User: The target is a SnoaL-like domain-containing protein from Pseudomonadota, and the binder is a nanobody.

Target sequence: MTDQAFEQLLLRFTAAAEAGDGQAFAACFTPDGIYHDYIYGDHQGHADIAHMLVNLFRRDAGPDYRWEMRDPVCNGRIGYAWSLSSFTSQVPEFAGRSVVIDGMSRFGLRDGLICDYSESVNGGVAMAQLGVAAPRIEKVLQRWAKQLRERPAVQAYLQRPKGRWPGPAQ

Starting nanobody: QVQLQESGGGLVQAGGSLRLSCAGSGRTSYIPTMAWFRQAPGKEREFVSSINLSTSLTVYRDSVKGRFTIARDNAANAVYLQMNSLKPEDTAVYYCAAYIGIFGGRYWGQGTQVTVSS

Here is the predicted structure of the unmutated complex.
Amino acid sequence: MTDQAFEQLLLRFTAAAEAGDGQAFAACFTPDGIYHDYIYGDHQGHADIAHMLVNLFRRDAGPDYRWEMRDPVCNGRIGYAWSLSSFTSQVPEFAGRSVVIDGMSRFGLRDGLICDYSESVNGGVAMAQLGVAAPRIEKVLQRWAKQLRERPAVQAYLQRPKGRWPGPAQ
Amino acid sequence: QVQLQESGGGLVQAGGSLRLSCAGSGRTSYIPTMAWFRQAPGKEREFVSSINLSTSLTVYRDSVKGRFTIARDNAANAVYLQMNSLKPEDTAVYYCAAYIGIFGGRYWGQGTQVTVSS
């Protein structure tokens, strides 16, 4: 996949999310694709991904949701972009609060589509803008920390032998 | 704190029907979205259907569309899954899930076994 093709994919991806179009959003993924979301959890396959967008994400972020992927780059199998998004909260507890979030999105790519989506986002910054109380922010971050430690790649990283890192070959 | 209890599982012949129910207990929390997932032996848990309880908007897995119906139970904080034209491939443990508020995460029930014999 070229950088240009990746950019076009990301334009379709964010446009579908802004439109609340679950089918178009899911179509950006391989049939077995996985969306990893810190807030809404993991969603695998087109129906689950459409469910996440339509019944979870757009429920809370509302009709004014905007999402851009900036400076996209890929090596054909992995892509990254700077993610910038904003919304006016529809969550009853925080209704009407304006939020902007940035972060880095990681895209596993196969057959010209996304097979694995994950993100590193400033979730604490989002919760502060919503007015979430500090003890509640801490609870949410502890849950996200647990989710991070449960990832297979992170488990493997945590179990690597000390003093055995060979460094880069060059 | 939300506790979910599934019911209505059992053994049924292919072509038959079952209705699963999921009731949320106790919490004052508003449960705006509920879903059904299933897990067959040796497989990953997979999405079956969801409903937004405020708007009644539904999503279905393609393999169950037209055969299964998710709907709000007349009792508050409850949903059902009407499963018609059941196939052996629908054999799984079915889990109810609730998505409670932003940042509240996803809550799971204990699961109910559905077995479809040929």

What is the site like?

Model: It is largely helical. Numbering each chain sequentially, a mostly polar stretch around target H51, N55 and R59 meets binder T33 in CDR1, S50, L57 and V59 in CDR2, and Y99 in CDR3. Further along CDR3, I102 and F103 reach a hydrophobic patch. All structures and binding effects here are computed rather than measured, so they may be mistaken.

User: Call the best design so far the template. Relative to it, is the V59F, Y99P, F103V variant a tighter or a looser binder?

Model: Far looser, by prediction. In the template, V59 and Y99 touch target H51, while F103 lies against target I39, M127, L130 and V140. The variant has no reliable placement. Proline removes a hydrogen-bonding side chain and valine has less reach than phenylalanine, but the blame cannot be divided.

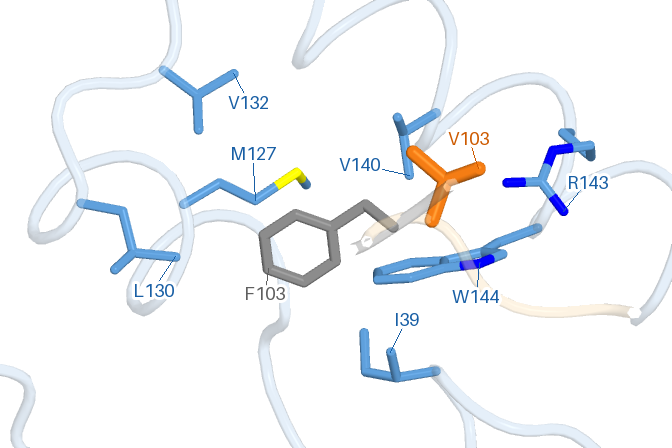
F103V is shown near target I39, M127, L130 and V140, with the old side chain gray, the new one orange and target residues blue. Here and below, any dashes link polar atoms that lie close in one sampled model; the text counts only contacts that most of the models share.

User: Would dropping the T33R, I102F, G105R variant mean missing a better binder?

Model: No, predicted binding falls sharply. T33 hydrogen-bonds to target R59 and the N55 backbone, I102 touches target V91 and F94, and G105 has no steady partner. The new contacts are uncertain, though arginine at 33 might be repelled by target R59.

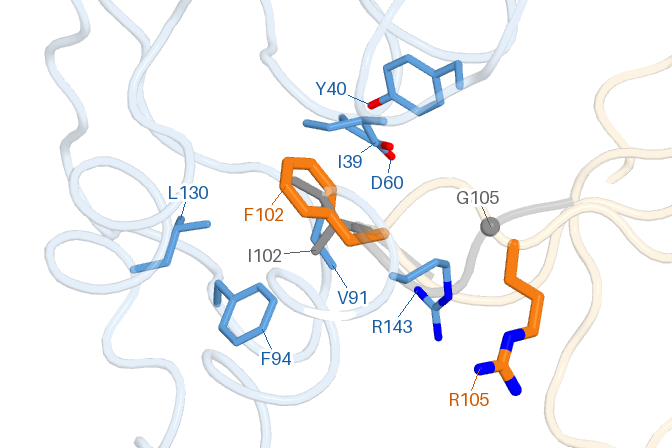
I102F and G105R appear with target I39, V91, F94 and R143.

User: Up, down or flat: binding after I51T, Y99I and F103G?

Model: Far down in the prediction. Binder position 51 grazes target N55 either way. I99 keeps target L56 but loses H51, and G103 trades the ring's packing for a backbone hydrogen bond to target R136. Several contacts form elsewhere, apparently too little to replace two aromatic side chains.

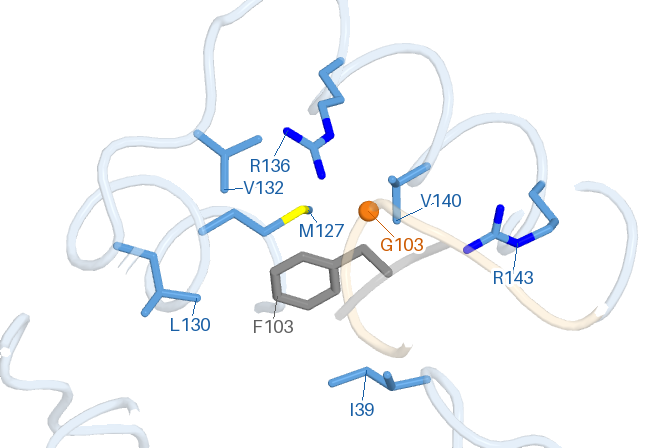
F103G is shown among target I39, M127, L130 and R136.

User: Do S50L, N52Q and T58H make the template tighter or looser?

Model: Much looser, as modelled. S50 hydrogen-bonds to target H51 and N55, whereas N52 and T58 only brush the surface. No dependable pose emerges, but leucine cannot make serine's side-chain bonds and may crowd that spot.

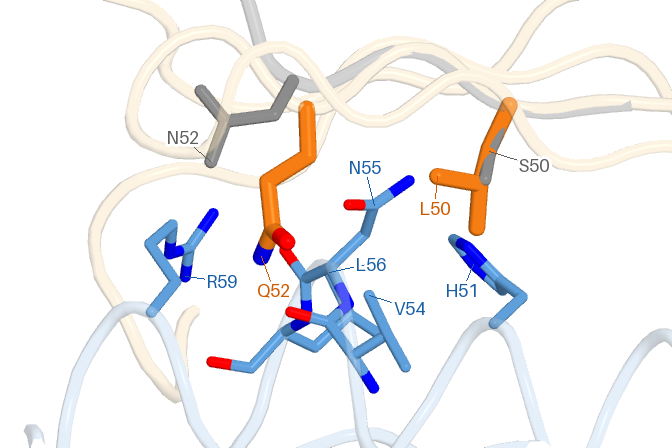
S50L and N52Q are overlaid on the template's pose beside target H51, N55 and R59.

User: If I skip V59S with G105D, do I miss an improvement?

Model: No, binding is expected to decline steeply. V59 rests on target H51, and G105 makes no lasting contact. Serine may give up useful packing, or aspartate may disturb CDR3, but the variant's position is too uncertain to tell.

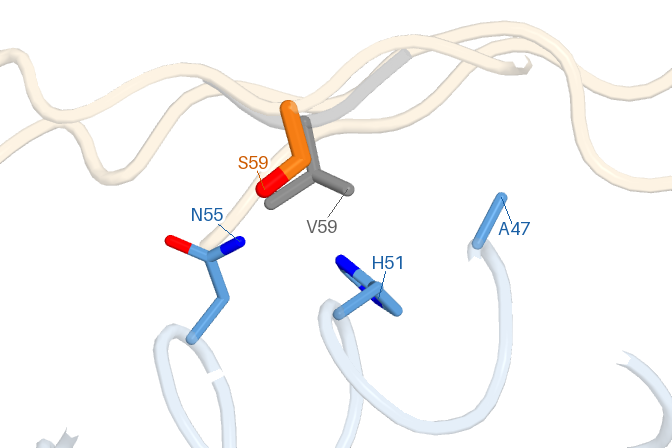
V59S is shown with target A47, H51 and N55.

User: Is binding up, down or flat after I100F and I102M?

Model: Up, by prediction, and this becomes the template. Where I102 touches target V91 and F94, M102 reaches target I39, D60, F87 and V91 and bonds to D60 through its backbone. Flexible, unbranched methionine may fit this surface better. Position 100, previously without a steady contact, gains a backbone bond to target R59. The pair comes out ahead despite losing hydrogen bonds from Y99 to target H51 and from F103 to target R143.

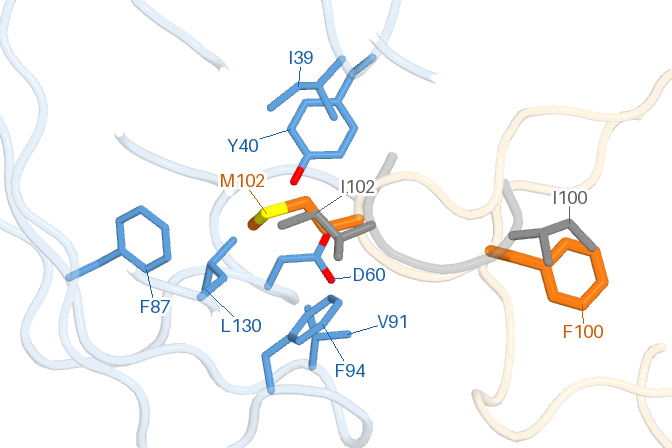
I102M and I100F appear with target I39, D60, F87 and V91.

User: Against that template, is the S50A, N52R, G101R variant tighter or looser?

Model: Far looser in the prediction, with no trustworthy pose. Alanine lacks the hydroxyl that links S50 to target H51 and N55. N52 and G101 both skim target R59, so two arginines there could add charge repulsion.

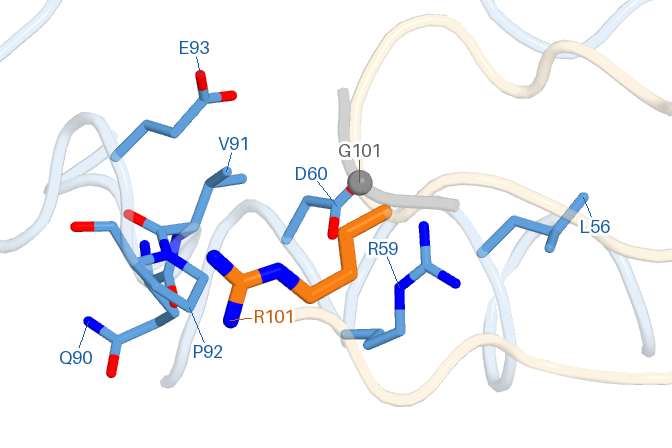
G101R is overlaid on the template's pose near target R59, D60, V91 and P92.

User: Would leaving out A35P with F103G cost me a better binder?

Model: No, computed binding is much weaker. The template's F103 touches target I39, F94, M127, L130, V140 and W144, while A35 hardly meets target H51. The variant cannot be placed reliably. Glycine presumably leaves the patch uncovered, and proline may distort the binder's strand.

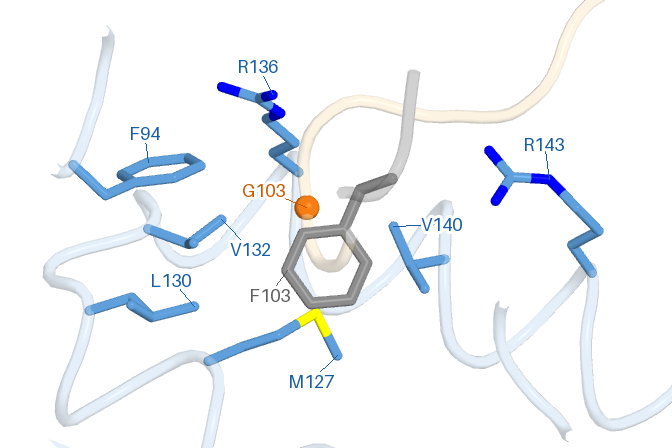
F103G is shown with target F94, M127, L130 and V140.

User: Up, down or flat after Y30G, P32G and G101Y?

Model: Up, as modelled, and all three changes carry forward. Y101 lies against target R59, V91 and P92, where glycine offers little. G30 gives up Y30's hydrogen bonds to target R59 and D60 and its packing on R59 and P92, while position 32 stays marginal. A CDR3 tyrosine thus seems to take over from a CDR1 tyrosine, though no change is tested alone. F103 also regains its backbone bond to target R143.

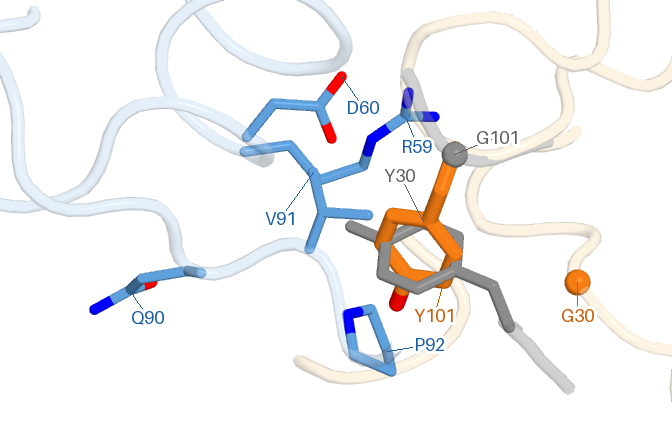
G101Y and Y30G appear beside target R59, D60, V91 and P92.

User: Is the new template tighter or looser with V59Q, F103Q and R106N?

Model: It is predicted to be far looser. V59 touches target H51 and V54, F103 covers the hydrophobic patch, and R106 just grazes target D42. The replacements' contacts are unresolved, but polar glutamine is probably a poor substitute for the ring at 103.

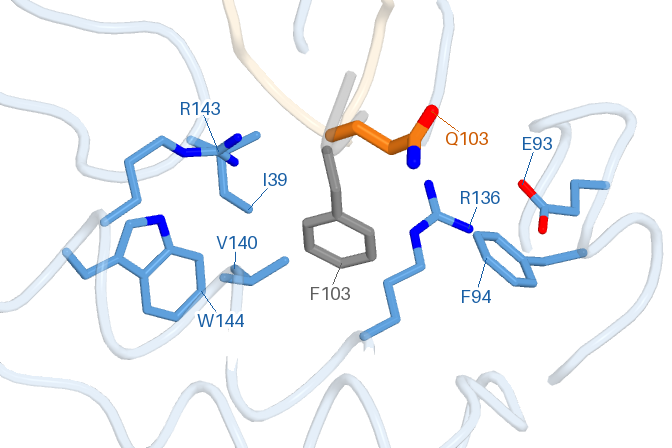
F103Q is overlaid on the template's pose near target I39, F94, V140 and W144.

User: Would I miss a better binder by dropping T33W with T58Q?

Model: No, expected binding drops heavily, and no convincing pose is found. T58 is peripheral, but T33 fits among target N55, L56 and R59. Both tryptophan and the earlier arginine may be too large there, although each comes with other changes.

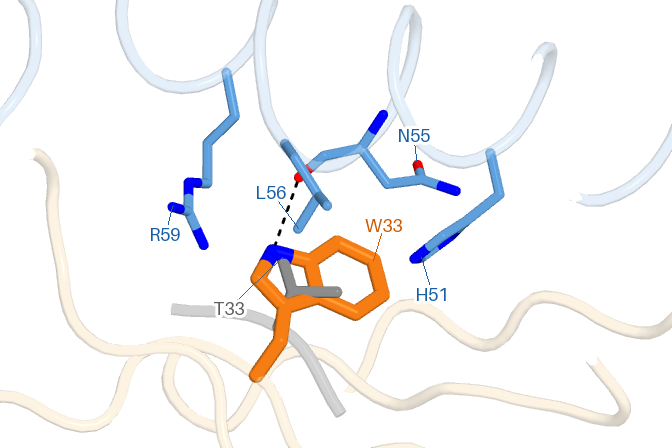
T33W is shown with target H51, N55, L56 and R59.

User: Up, down or flat for the round with L57I, F100I and Y101G?

Model: Down, by prediction. I57 keeps its backbone bond to target N55 but loses V54, and I100 loses the bond to target R59. G101 bonds to that arginine through its backbone, yet the tyrosine's packing is gone. Reduced packing plausibly explains the decline.

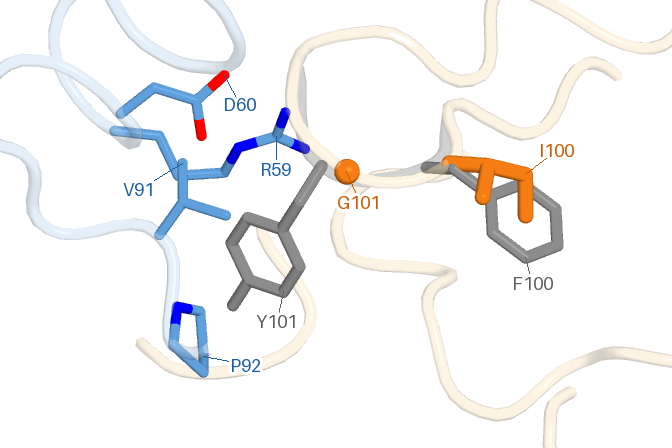
Y101G and F100I appear with target R59, D60, V91 and P92.

User: Tighter or looser with G32E, I51N and Y101I?

Model: Much looser, as computed. E32 gains contact with target R59, and N51 remains marginal. I101 keeps only target V91, while M102 loses target F87. These contacts do not fully explain a larger fall than in the round with glycine at 101. A polar residue at binder position 51 might also unsettle the fold.

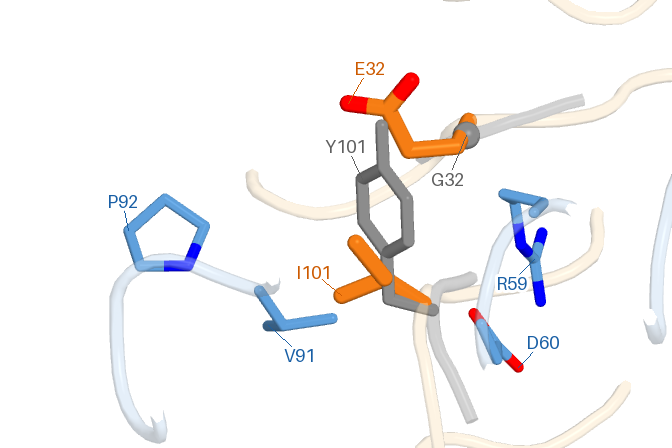
Y101I and G32E are shown near target R59, V91 and P92.

User: Does discarding N52H with M102S mean missing a better binder?

Model: No, predicted binding is far weaker. H52 gains packing against target R59, but S102 only brushes target V91 and F94, where methionine engages target D60, F87, V91 and L130. The binder shifts, and Y101 and F103 each lose a contact. Serine seems too short and polar for this spot.

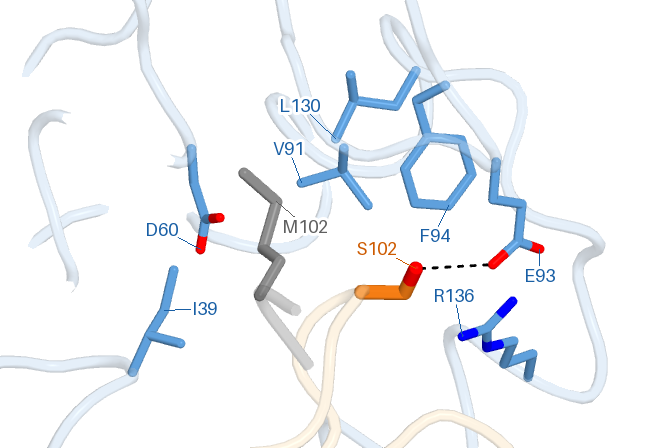
M102S is shown among target D60, V91, F94 and L130.

User: Up, down or flat after L57N and V59Q?

Model: Down, in the prediction. N57 adds a hydrogen bond to target N55 and Q59 still touches target H51, but both positions lose target V54. The extra bond apparently does not repay the lost hydrophobic contact.

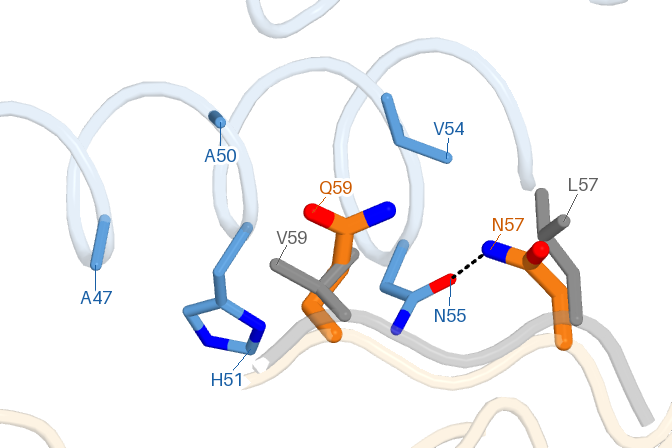
V59Q and L57N appear with target H51, V54 and N55.

User: Which design is best overall?

Model: The template from round nine, carrying Y30G, P32G, I100F, G101Y and I102M. It is predicted to bind far better than the start, and its interface is modelled with confidence.

Final sequence: QVQLQESGGGLVQAGGSLRLSCAGSGRTSGIGTMAWFRQAPGKEREFVSSINLSTSLTVYRDSVKGRFTIARDNAANAVYLQMNSLKPEDTAVYYCAAYFYMFGGRYWGQGTQVTVSS

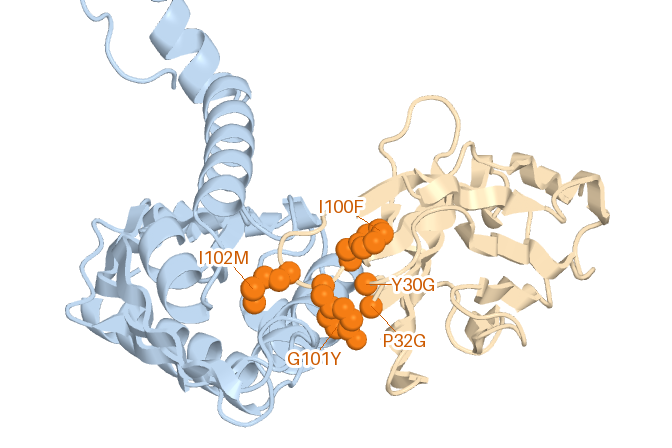
The whole final complex shows the target in pale blue and the binder in pale orange, with side chains that differ from the start as orange spheres.

User: What does this target want from a binder?

Model: The predictions favor large hydrophobic and aromatic side chains in CDR3: tyrosine at 101 against target R59, V91 and P92, flexible methionine at 102 reaching target F87 and L130, and phenylalanine at 103 on the patch around target M127, V140 and W144. The backbones of binder 100, 102 and 103 bond to target R59, D60 and R143, respectively.

Around target H51 and N55, they favor keeping the binder's small hydroxyl-bearing T33 and S50, along with Y99. Aliphatic L57 and V59 cover target V54, and framework F37, F47 and R61 rest on the surface around target A47 and D48.

Every round combines changes, so single-position lessons are inferences. Still, the predictions argue against bulk at binder 33 or 50, added positive charge near target R59, polar replacements at binder 57 and 59, and small or polar side chains at 102 and 103.